A binder for this tick (Ixodidae) Ig-like domain-containing protein must cover a chemically mixed site. Arginines on the target's loops and strands offer charged partners, but the methionine, leucine and valine among them call for nonpolar company, and exposed backbone needs hydrogen bonds wherever water is displaced. All structures and binding effects described here were computed, not measured.

Target sequence: MVSEDRGSCRTPPLILPRASPAVTVVLTEGASADLPCDLGPRSDPAVKVWWHRADDPTTPLYTLDPPPGRRGNLMQARHSVAEPLRGRAHFSAVRRPALLSISSLRYEDHGLYVCNVEYKHGSRRSYDVELHIIGERRSRCC

Starting binder: GLALEVYYYDEDDDFYAYILIFYENGKFYFYIYNKYGDEPDPNIDVVEIDDLDEFDDVFDYMLGDLDIDDDEYDDYYSRALKIFKQ

Computed backbone of the complex, before any changes:
Amino acid sequence: MVSEDRGSCRTPPLILPRASPAVTVVLTEGASADLPCDLGPRSDPAVKVWWHRADDPTTPLYTLDPPPGRRGNLMQARHSVAEPLRGRAHFSAVRRPALLSISSLRYEDHGLYVCNVEYKHGSRRSYDVELHIIGERRSRCC
Amino acid sequence: GLALEVYYYDEDDDFYAYILIFYENGKFYFYIYNKYGDEPDPNIDVVEIDDLDEFDDVFDYMLGDLDIDDDEYDDYYSRALKIFKQ
């Protein structure tokens, strides 16, 4: 007689894949942050970029989108900035790494951001950046 | 020192671009200003380059996307190279 092994509740914890190291930017309220986005080599140009919160992917915060007929690279993109960031953000697409700069940081800016990149060939990539605001809690940091 | 200024206007989209290229302390600098006429604020960027291969890469990225003919492009490139020779 063979009993089934139901005592294997000691299965080792699953080792979940770590996200690629999300870049973590740790700053105080009122400072400025640079959130990197890997656009790759300029010879394989991105033709659209949009940023959103990881938990709100249908609400773009910052978009670079060239007008129809000007999708050679991002040099002639329109920059669209949503209200939470309006007046405080700029994306530098020519630099490597490309950077989303956010000034006058607020507590609500804390969180995980996603940079989405579309290339001329139609492929897409995304990159995670965690922005961690220290000092927002006013409690001791442990 | 020497500098190259590129003024570009596309009347169809009311798009302005200004690119200033200069060389200082062994490095190239690109200052970029662009704006659609209906935008409230311009897009401004500055990039610093200390490598000739990257200079060509950035130059082509910036000016190669503008709607200028090959002769005009080549003239700008020749003038930019003269900045380096001082």

The 86-residue binder met the site with its strands, several loops and its first helix. Each mutant was built from the current lead, initially the starting design, and compared with it. Substitutions always refer to the binder.

## Mutant 1: D38->N + Y61->L

Binder loop residue D38 formed a salt bridge with target R78, while Y61, on the first helix, lay against target R42, N73 and V94. After these substitutions, the binder was predicted to bind much more loosely. N38 held no steady contact, and L61 touched only target N73 and M75. Losing the charge, the ring or both could have been responsible.

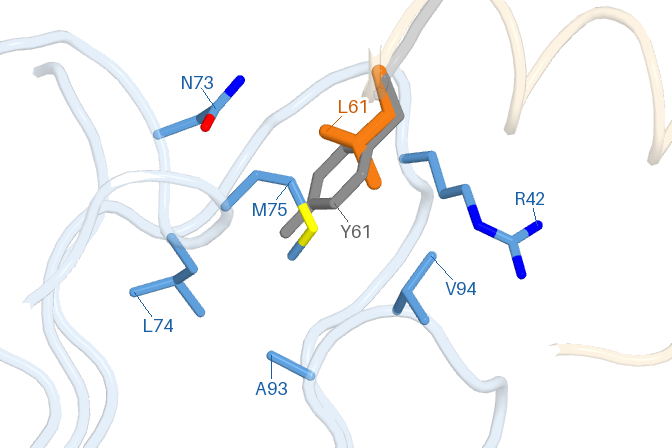
Y61->L is shown near target R42, N73, M75 and V94, with the old side chain gray, the new one orange and target residues blue. In every panel, a dashed line is a polar contact in that particular model; only those that persist from model to model count as bonds in the text.

## Mutant 2: V46->L + Y61->F + M62->A

V46, on the fourth strand, grazed target R95. Y61 met target R42, N73 and V94, and its neighbor M62 covered target M75 and V94. The combination was predicted to benefit binding, and it became the current lead.

L46 made a backbone hydrogen bond to target R95. F61 settled against target L74, M75, A93 and V94, keeping its backbone bond to N73, while A62 only brushed M75. Removing the hydroxyl and shrinking the neighbor may have let the ring enter this nonpolar patch, though no substitution was isolated.

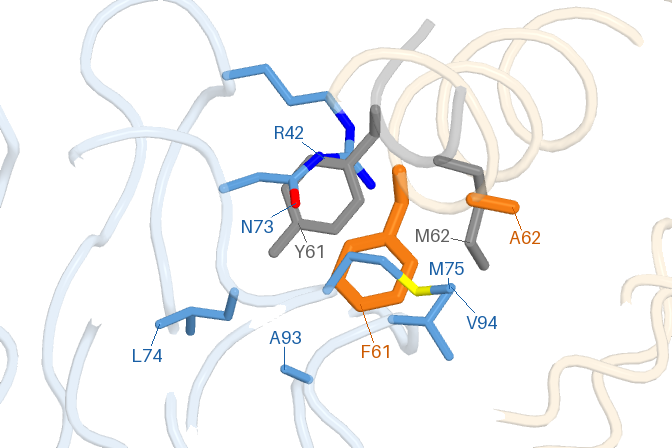
Y61->F + M62->A is shown beside target L74, M75, A93 and V94.

## Mutant 3: E39->Y + D57->L

Loop residue E39 paired with target R78, and helix residue D57 with target R42. The computed call for this pair was that binding went down. Y39 rested against target R78 and L57 against target R96. Nonpolar contact with arginine apparently did not make up for removing two polar, charged side chains.

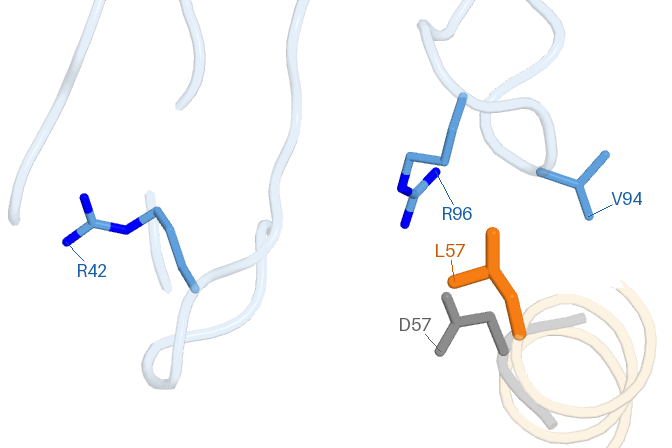
D57->L is shown with target R42, V94 and R96.

## Mutant 4: D57->F + F61->L

D57 was salt-bridged to target R42, and F61 occupied the nonpolar patch. With both replaced, the complex was expected to form less readily. F57 reached target R42, V94 and R96, but L61 retained only M75 and V94 and lost the backbone bond to N73. Leucine probably covered the patch less completely than a flat ring.

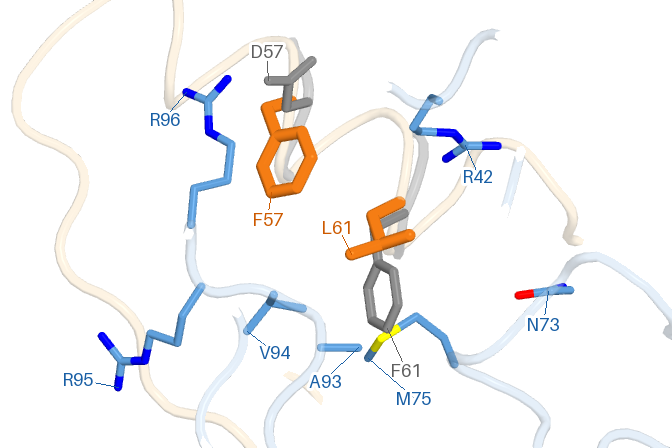
F61->L + D57->F is shown among target R42, M75, V94 and R96.

## Mutant 5: F15->Y + D60->M

F15, on the second strand, leaned on target Q76, and helix residue D60 made a backbone hydrogen bond to target N73. The modelled binder likely bound about as before, so the lead was unchanged. Y15 kept the same contact, suggesting room for a hydroxyl, while M60 only skimmed target N73.

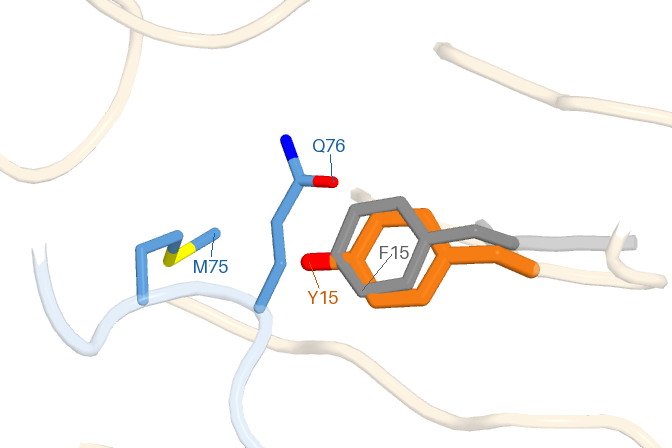
F15->Y is shown next to target M75 and Q76.

## Mutant 6: N43->S + D57->Y + V58->Y

N43, on the fourth strand, hydrogen-bonded to target H79. On the helix, D57 engaged target R42 and V58 touched target V94. These changes were predicted to be severely detrimental. The binder could not be placed reliably, so no contacts explained the result. Crowding by two adjacent tyrosines was one possibility.

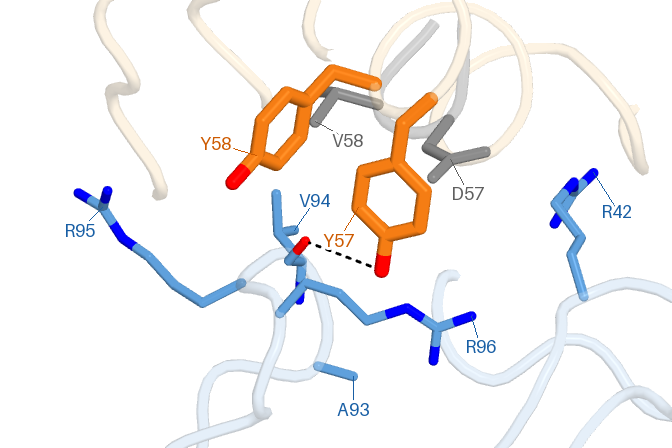
D57->Y + V58->Y is shown near target R42, V94 and R96.

## Mutant 7: I44->F + D60->F + A62->S

I44 and D60 made backbone hydrogen bonds to target H90 and N73, respectively, and A62 grazed target M75. The prediction here was a drop in binding. F44 preserved its bond, F60 lost its bond and scarcely reached the target, and S62 resembled alanine. Since mutant 5 had tolerated losing the bond at position 60, the contacts left the decline unexplained.

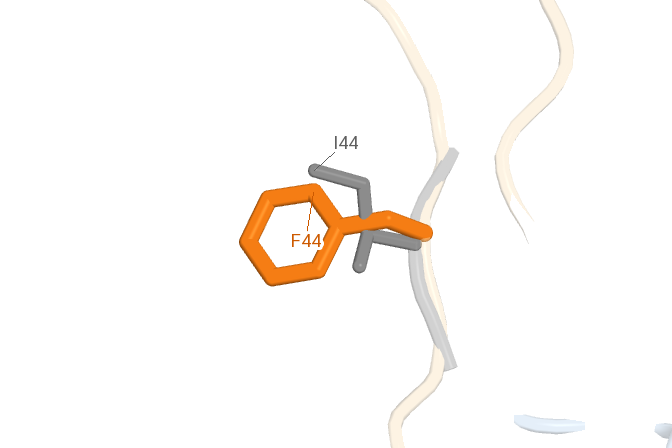
I44->F is shown, with no target residue close enough to draw.

## Mutant 8: D10->S + N43->Q

D10, on the first strand, formed a salt bridge with target R70, and N43 bonded to target H79. The mutant complex was predicted to form about as readily, and the lead stayed. S10 lost steady contact, while the longer Q43 hydrogen-bonded to both target H79 and H90. Either the changes offset each other or neither mattered much.

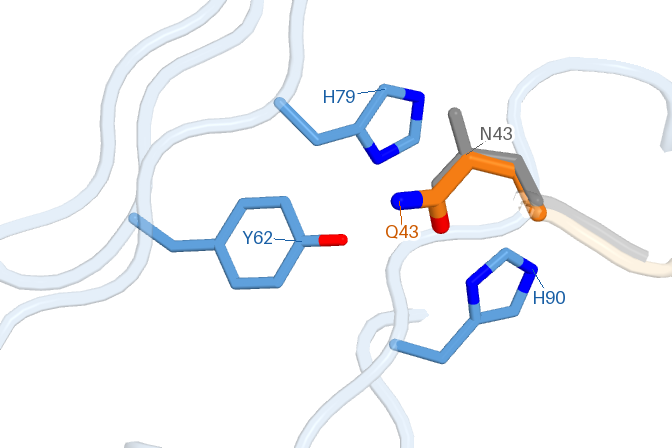
N43->Q is shown with target Y62, H79 and H90.

## Mutant 9: D13->N + D45->P + F61->V

Loop residue D13 paired with target R70, strand residue D45 hydrogen-bonded to target H90 and S92, and F61 filled the nonpolar patch. Afterward, the modelled binder bound far more loosely. N13 and P45 kept only glancing contacts, and V61 lost target N73, L74 and A93. Proline cannot replace aspartate's hydrogen bonds and tends to distort strands, which may have compounded the loss of the ring.

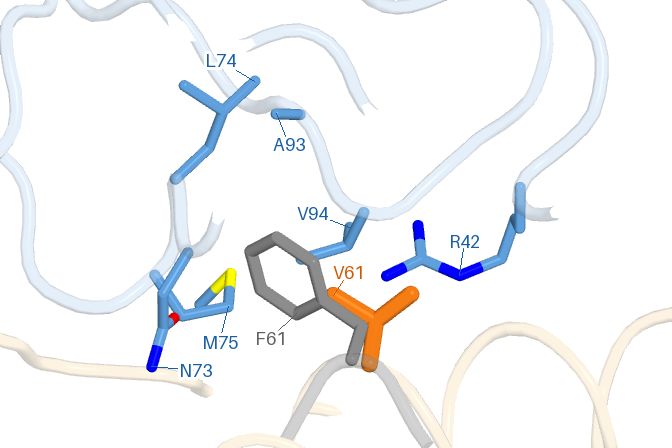
F61->V is shown against target R42, L74, M75, A93 and V94.

## Mutant 10: A17->G + D38->S + I44->V

A17, on the second strand, brushed target M75, D38 paired with target R78, and I44 bonded to target H90. This set was computed to be strongly detrimental. V44 kept its backbone bond, but G17 lost contact and S38 hardly reached target R78. Binder F61 and D65 also lost hydrogen bonds to the target loop. The missing salt bridge was a plausible cause, as was a strand loosened by glycine.

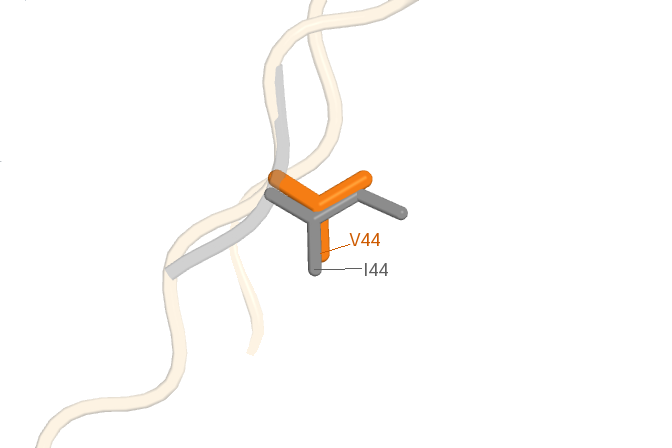
I44->V is shown, with no target residue near enough to appear.

## Mutant 11: D38->S + I44->F + F61->V

The old residues supplied the salt bridge to target R78, the backbone bond to target H90 and the ring in the nonpolar patch. The computed verdict was that binding fell sharply. F44 added contact with target H90, but S38 had no steady partner and V61 retained only V94 of the patch. Binder D45 also lost both hydrogen bonds, suggesting that the disturbance had spread.

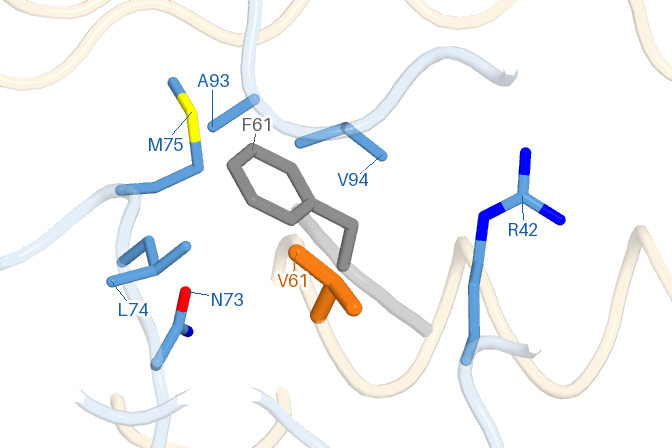
F61->V is shown with target N73, L74, M75, A93 and V94.

## Mutant 12: D13->I + E39->Q

These two loop acids formed salt bridges, D13 with target R70 and E39 with target R78. With both substituted, the complex was predicted to form more readily, and this mutant became the current lead.

I13 nestled against target P67 and R70. Q39 lay along target R78 and hydrogen-bonded to the backbone of H79. Binder D10 and D38 still paired with the two arginines, so the second acids were probably dispensable, freeing their positions for other interactions. The gain could not be divided between the substitutions.

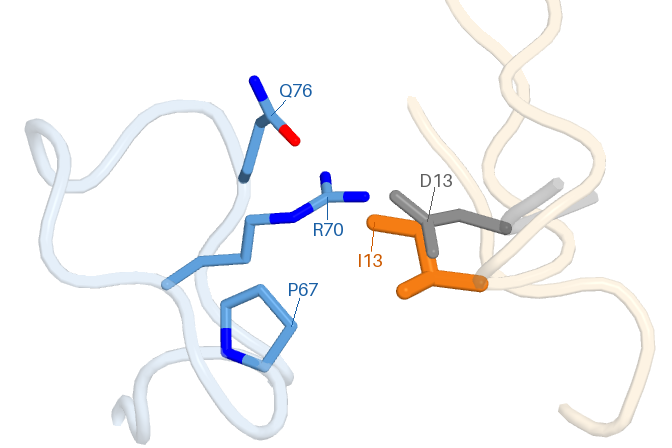
D13->I is shown beside target P67, R70 and Q76.

## Mutant 13: N34->T + D57->N

N34, on the third strand, lightly touched target M75, and D57 paired with target R42. The binder was expected to bind much as before, leaving the lead in place. T34 made fuller contact with target M75, and N57 stayed against R42 without a salt bridge. Position 57 may have needed a small polar residue more than a charge, unless T34 masked a loss.

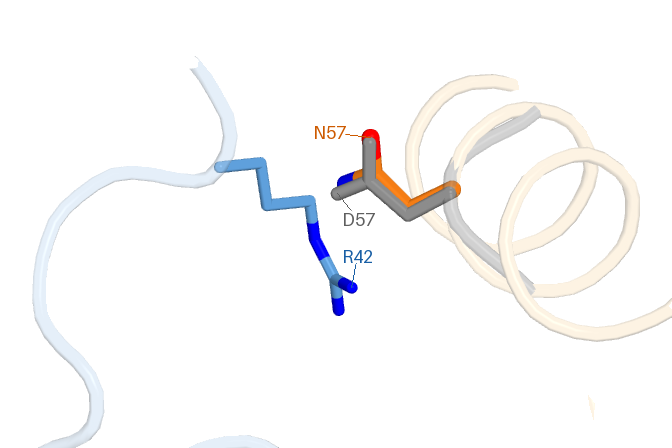
D57->N is shown next to target R42.

## Mutant 14: F15->N + A62->W + L66->Y

F15 rested on target Q76, while A62 and loop residue L66 grazed target M75 and Q76, respectively. The trio was predicted to harm binding greatly. N15 hydrogen-bonded to target Q76, W62 pressed on M75, and Y66 made little contact. Binder L46 and F61 lost their backbone bonds, hinting that the added bulk displaced the binder.

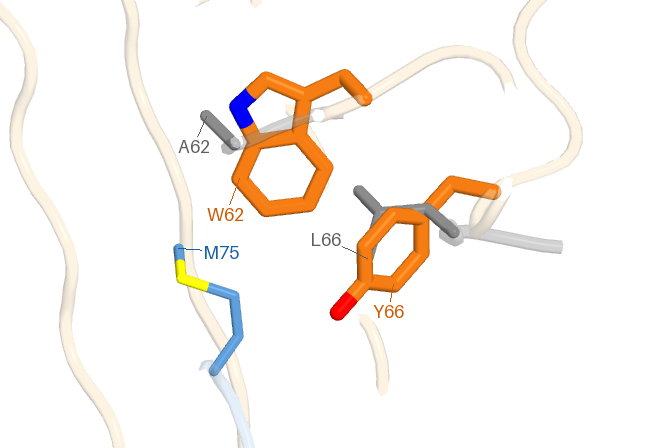
A62->W + L66->Y is shown near target M75, with the old binder overlaid on the new pose.

## Mutant 15: Y36->R + D38->E + D65->N

Y36, on the third strand, lay over target Q76 and R78 and bonded to the Q76 backbone. D38 paired with target R78, and the side chain of loop residue D65 bonded to the target N73 backbone. Predicted binding went down. All three polar interactions disappeared, although R36 touched target P67 and R78. E38 kept its charge yet scarcely reached R78, perhaps because of its length or the new arginine nearby.

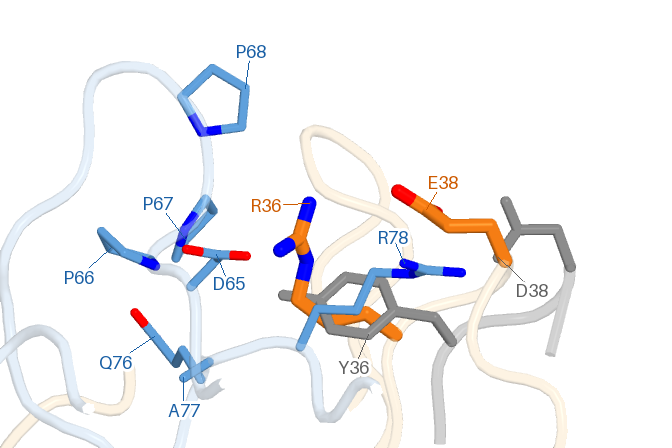
Y36->R + D38->E is shown around target P67, Q76 and R78.

## Mutant 16: F61->M + L66->V

F61 sat in the nonpolar patch, and L66 skimmed target Q76. The resulting complex was expected to form far less readily. M61 kept most of the ring's partners but missed target L74, V66 lost steady contact, and binder V58 left target V94. These modest changes explained the large effect poorly, though flexible methionine may have fitted less snugly than a rigid ring.

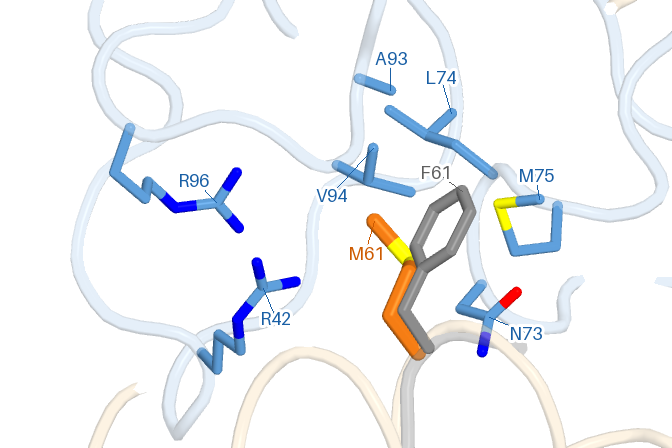
F61->M is shown among target N73, L74, M75, A93 and V94.

## Mutant 17: Y36->F + D38->H + L66->F

Y36 bonded to the target Q76 backbone, D38 paired with target R78, and L66 brushed target Q76. This mutant was predicted to bind much more loosely. F36 spread across target P67, Q76, A77 and R78, and F66 reached M75, but the hydroxyl's bond was gone and H38 formed no salt bridge. Broader packing apparently could not replace these polar links.

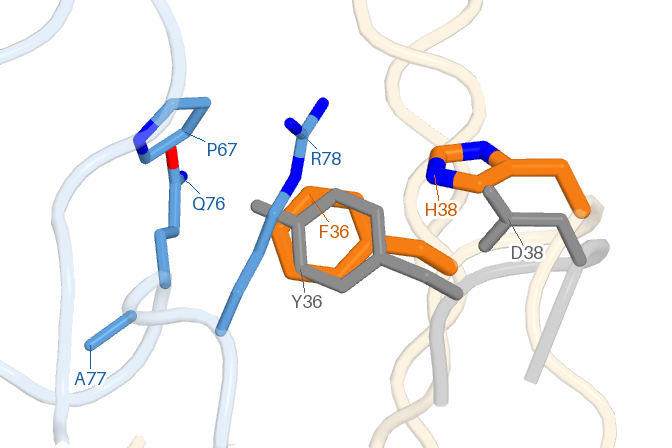
Y36->F + D38->H is shown with target P67, Q76, A77 and R78.

## Mutant 18: A17->K + Q39->N + A62->L

A17 and A62 both grazed target M75, while Q39 engaged target R78 and the H79 backbone. The changes were computed to be highly detrimental. K17 bonded to the target M75 backbone and L62 contacted M75, but N39, one carbon shorter, lost both partners. Binder D45 and V58 also left target V94, possibly because larger side chains had shifted the fit.

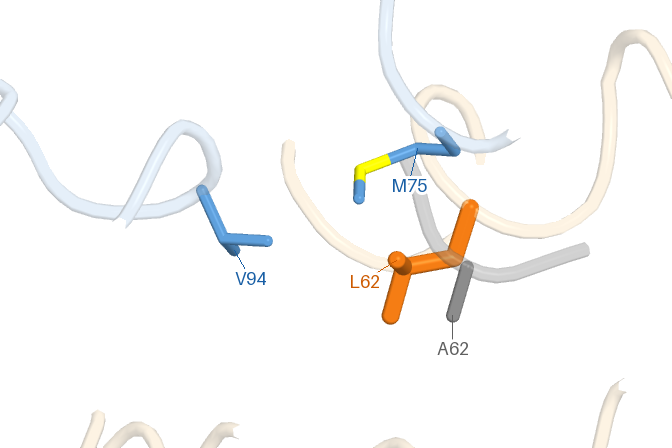
A62->L is shown beside target M75 and V94.

## What the target wants from a binder

Mutant 12 was the best design overall, with a confidently modelled interface and predicted binding far better than the start. It carried V46->L + Y61->F + M62->A from mutant 2, together with D13->I + E39->Q.

Final binder: GLALEVYYYDEDIDFYAYILIFYENGKFYFYIYNKYGDQPDPNIDLVEIDDLDEFDDVFDFALGDLDIDDDEYDDYYSRALKIFKQ

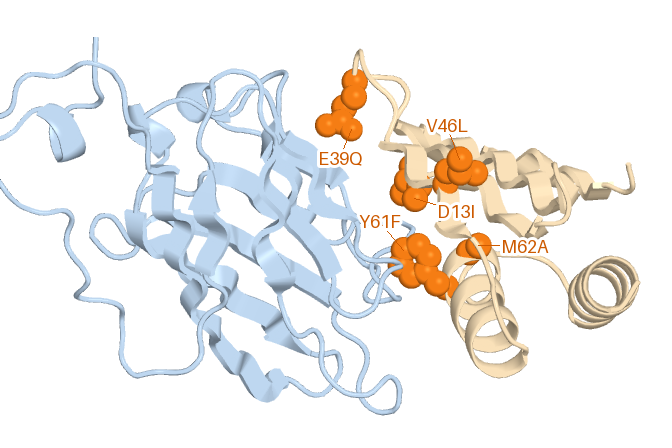
The whole final complex is shown with the target pale blue, the binder pale orange and the substituted side chains as orange spheres.

Because every mutant combined substitutions, preferences at single positions remained inferences. The predictions favored phenylalanine at binder position 61, against target L74, M75, A93 and V94, with a small alanine beside it at 62. They also favored aspartate at 38, facing target R78. Every mutant that replaced F61 or D38 fared worse.

Around these anchors, the models favored isoleucine at 13 against target P67 and R70, and side chains able to reach target backbone: tyrosine at 36, glutamine at 39 and aspartate at 65. The fourth strand contributed an amide at 43 for target H79, aspartate at 45 for target H90 and S92, and backbone bonds from I44 and L46. Position 15 accepted phenylalanine or tyrosine, and 57 aspartate or asparagine.

The predictions argued against large hydrophobic residues at 57, bulk at 62, proline at 45 and replacing I44, A17 or L66, although each came with other changes. Not every target arginine seemed to need another acid: the favored design kept one salt bridge each to R42, R70 and R78 and surrounded them with close packing and hydrogen bonds.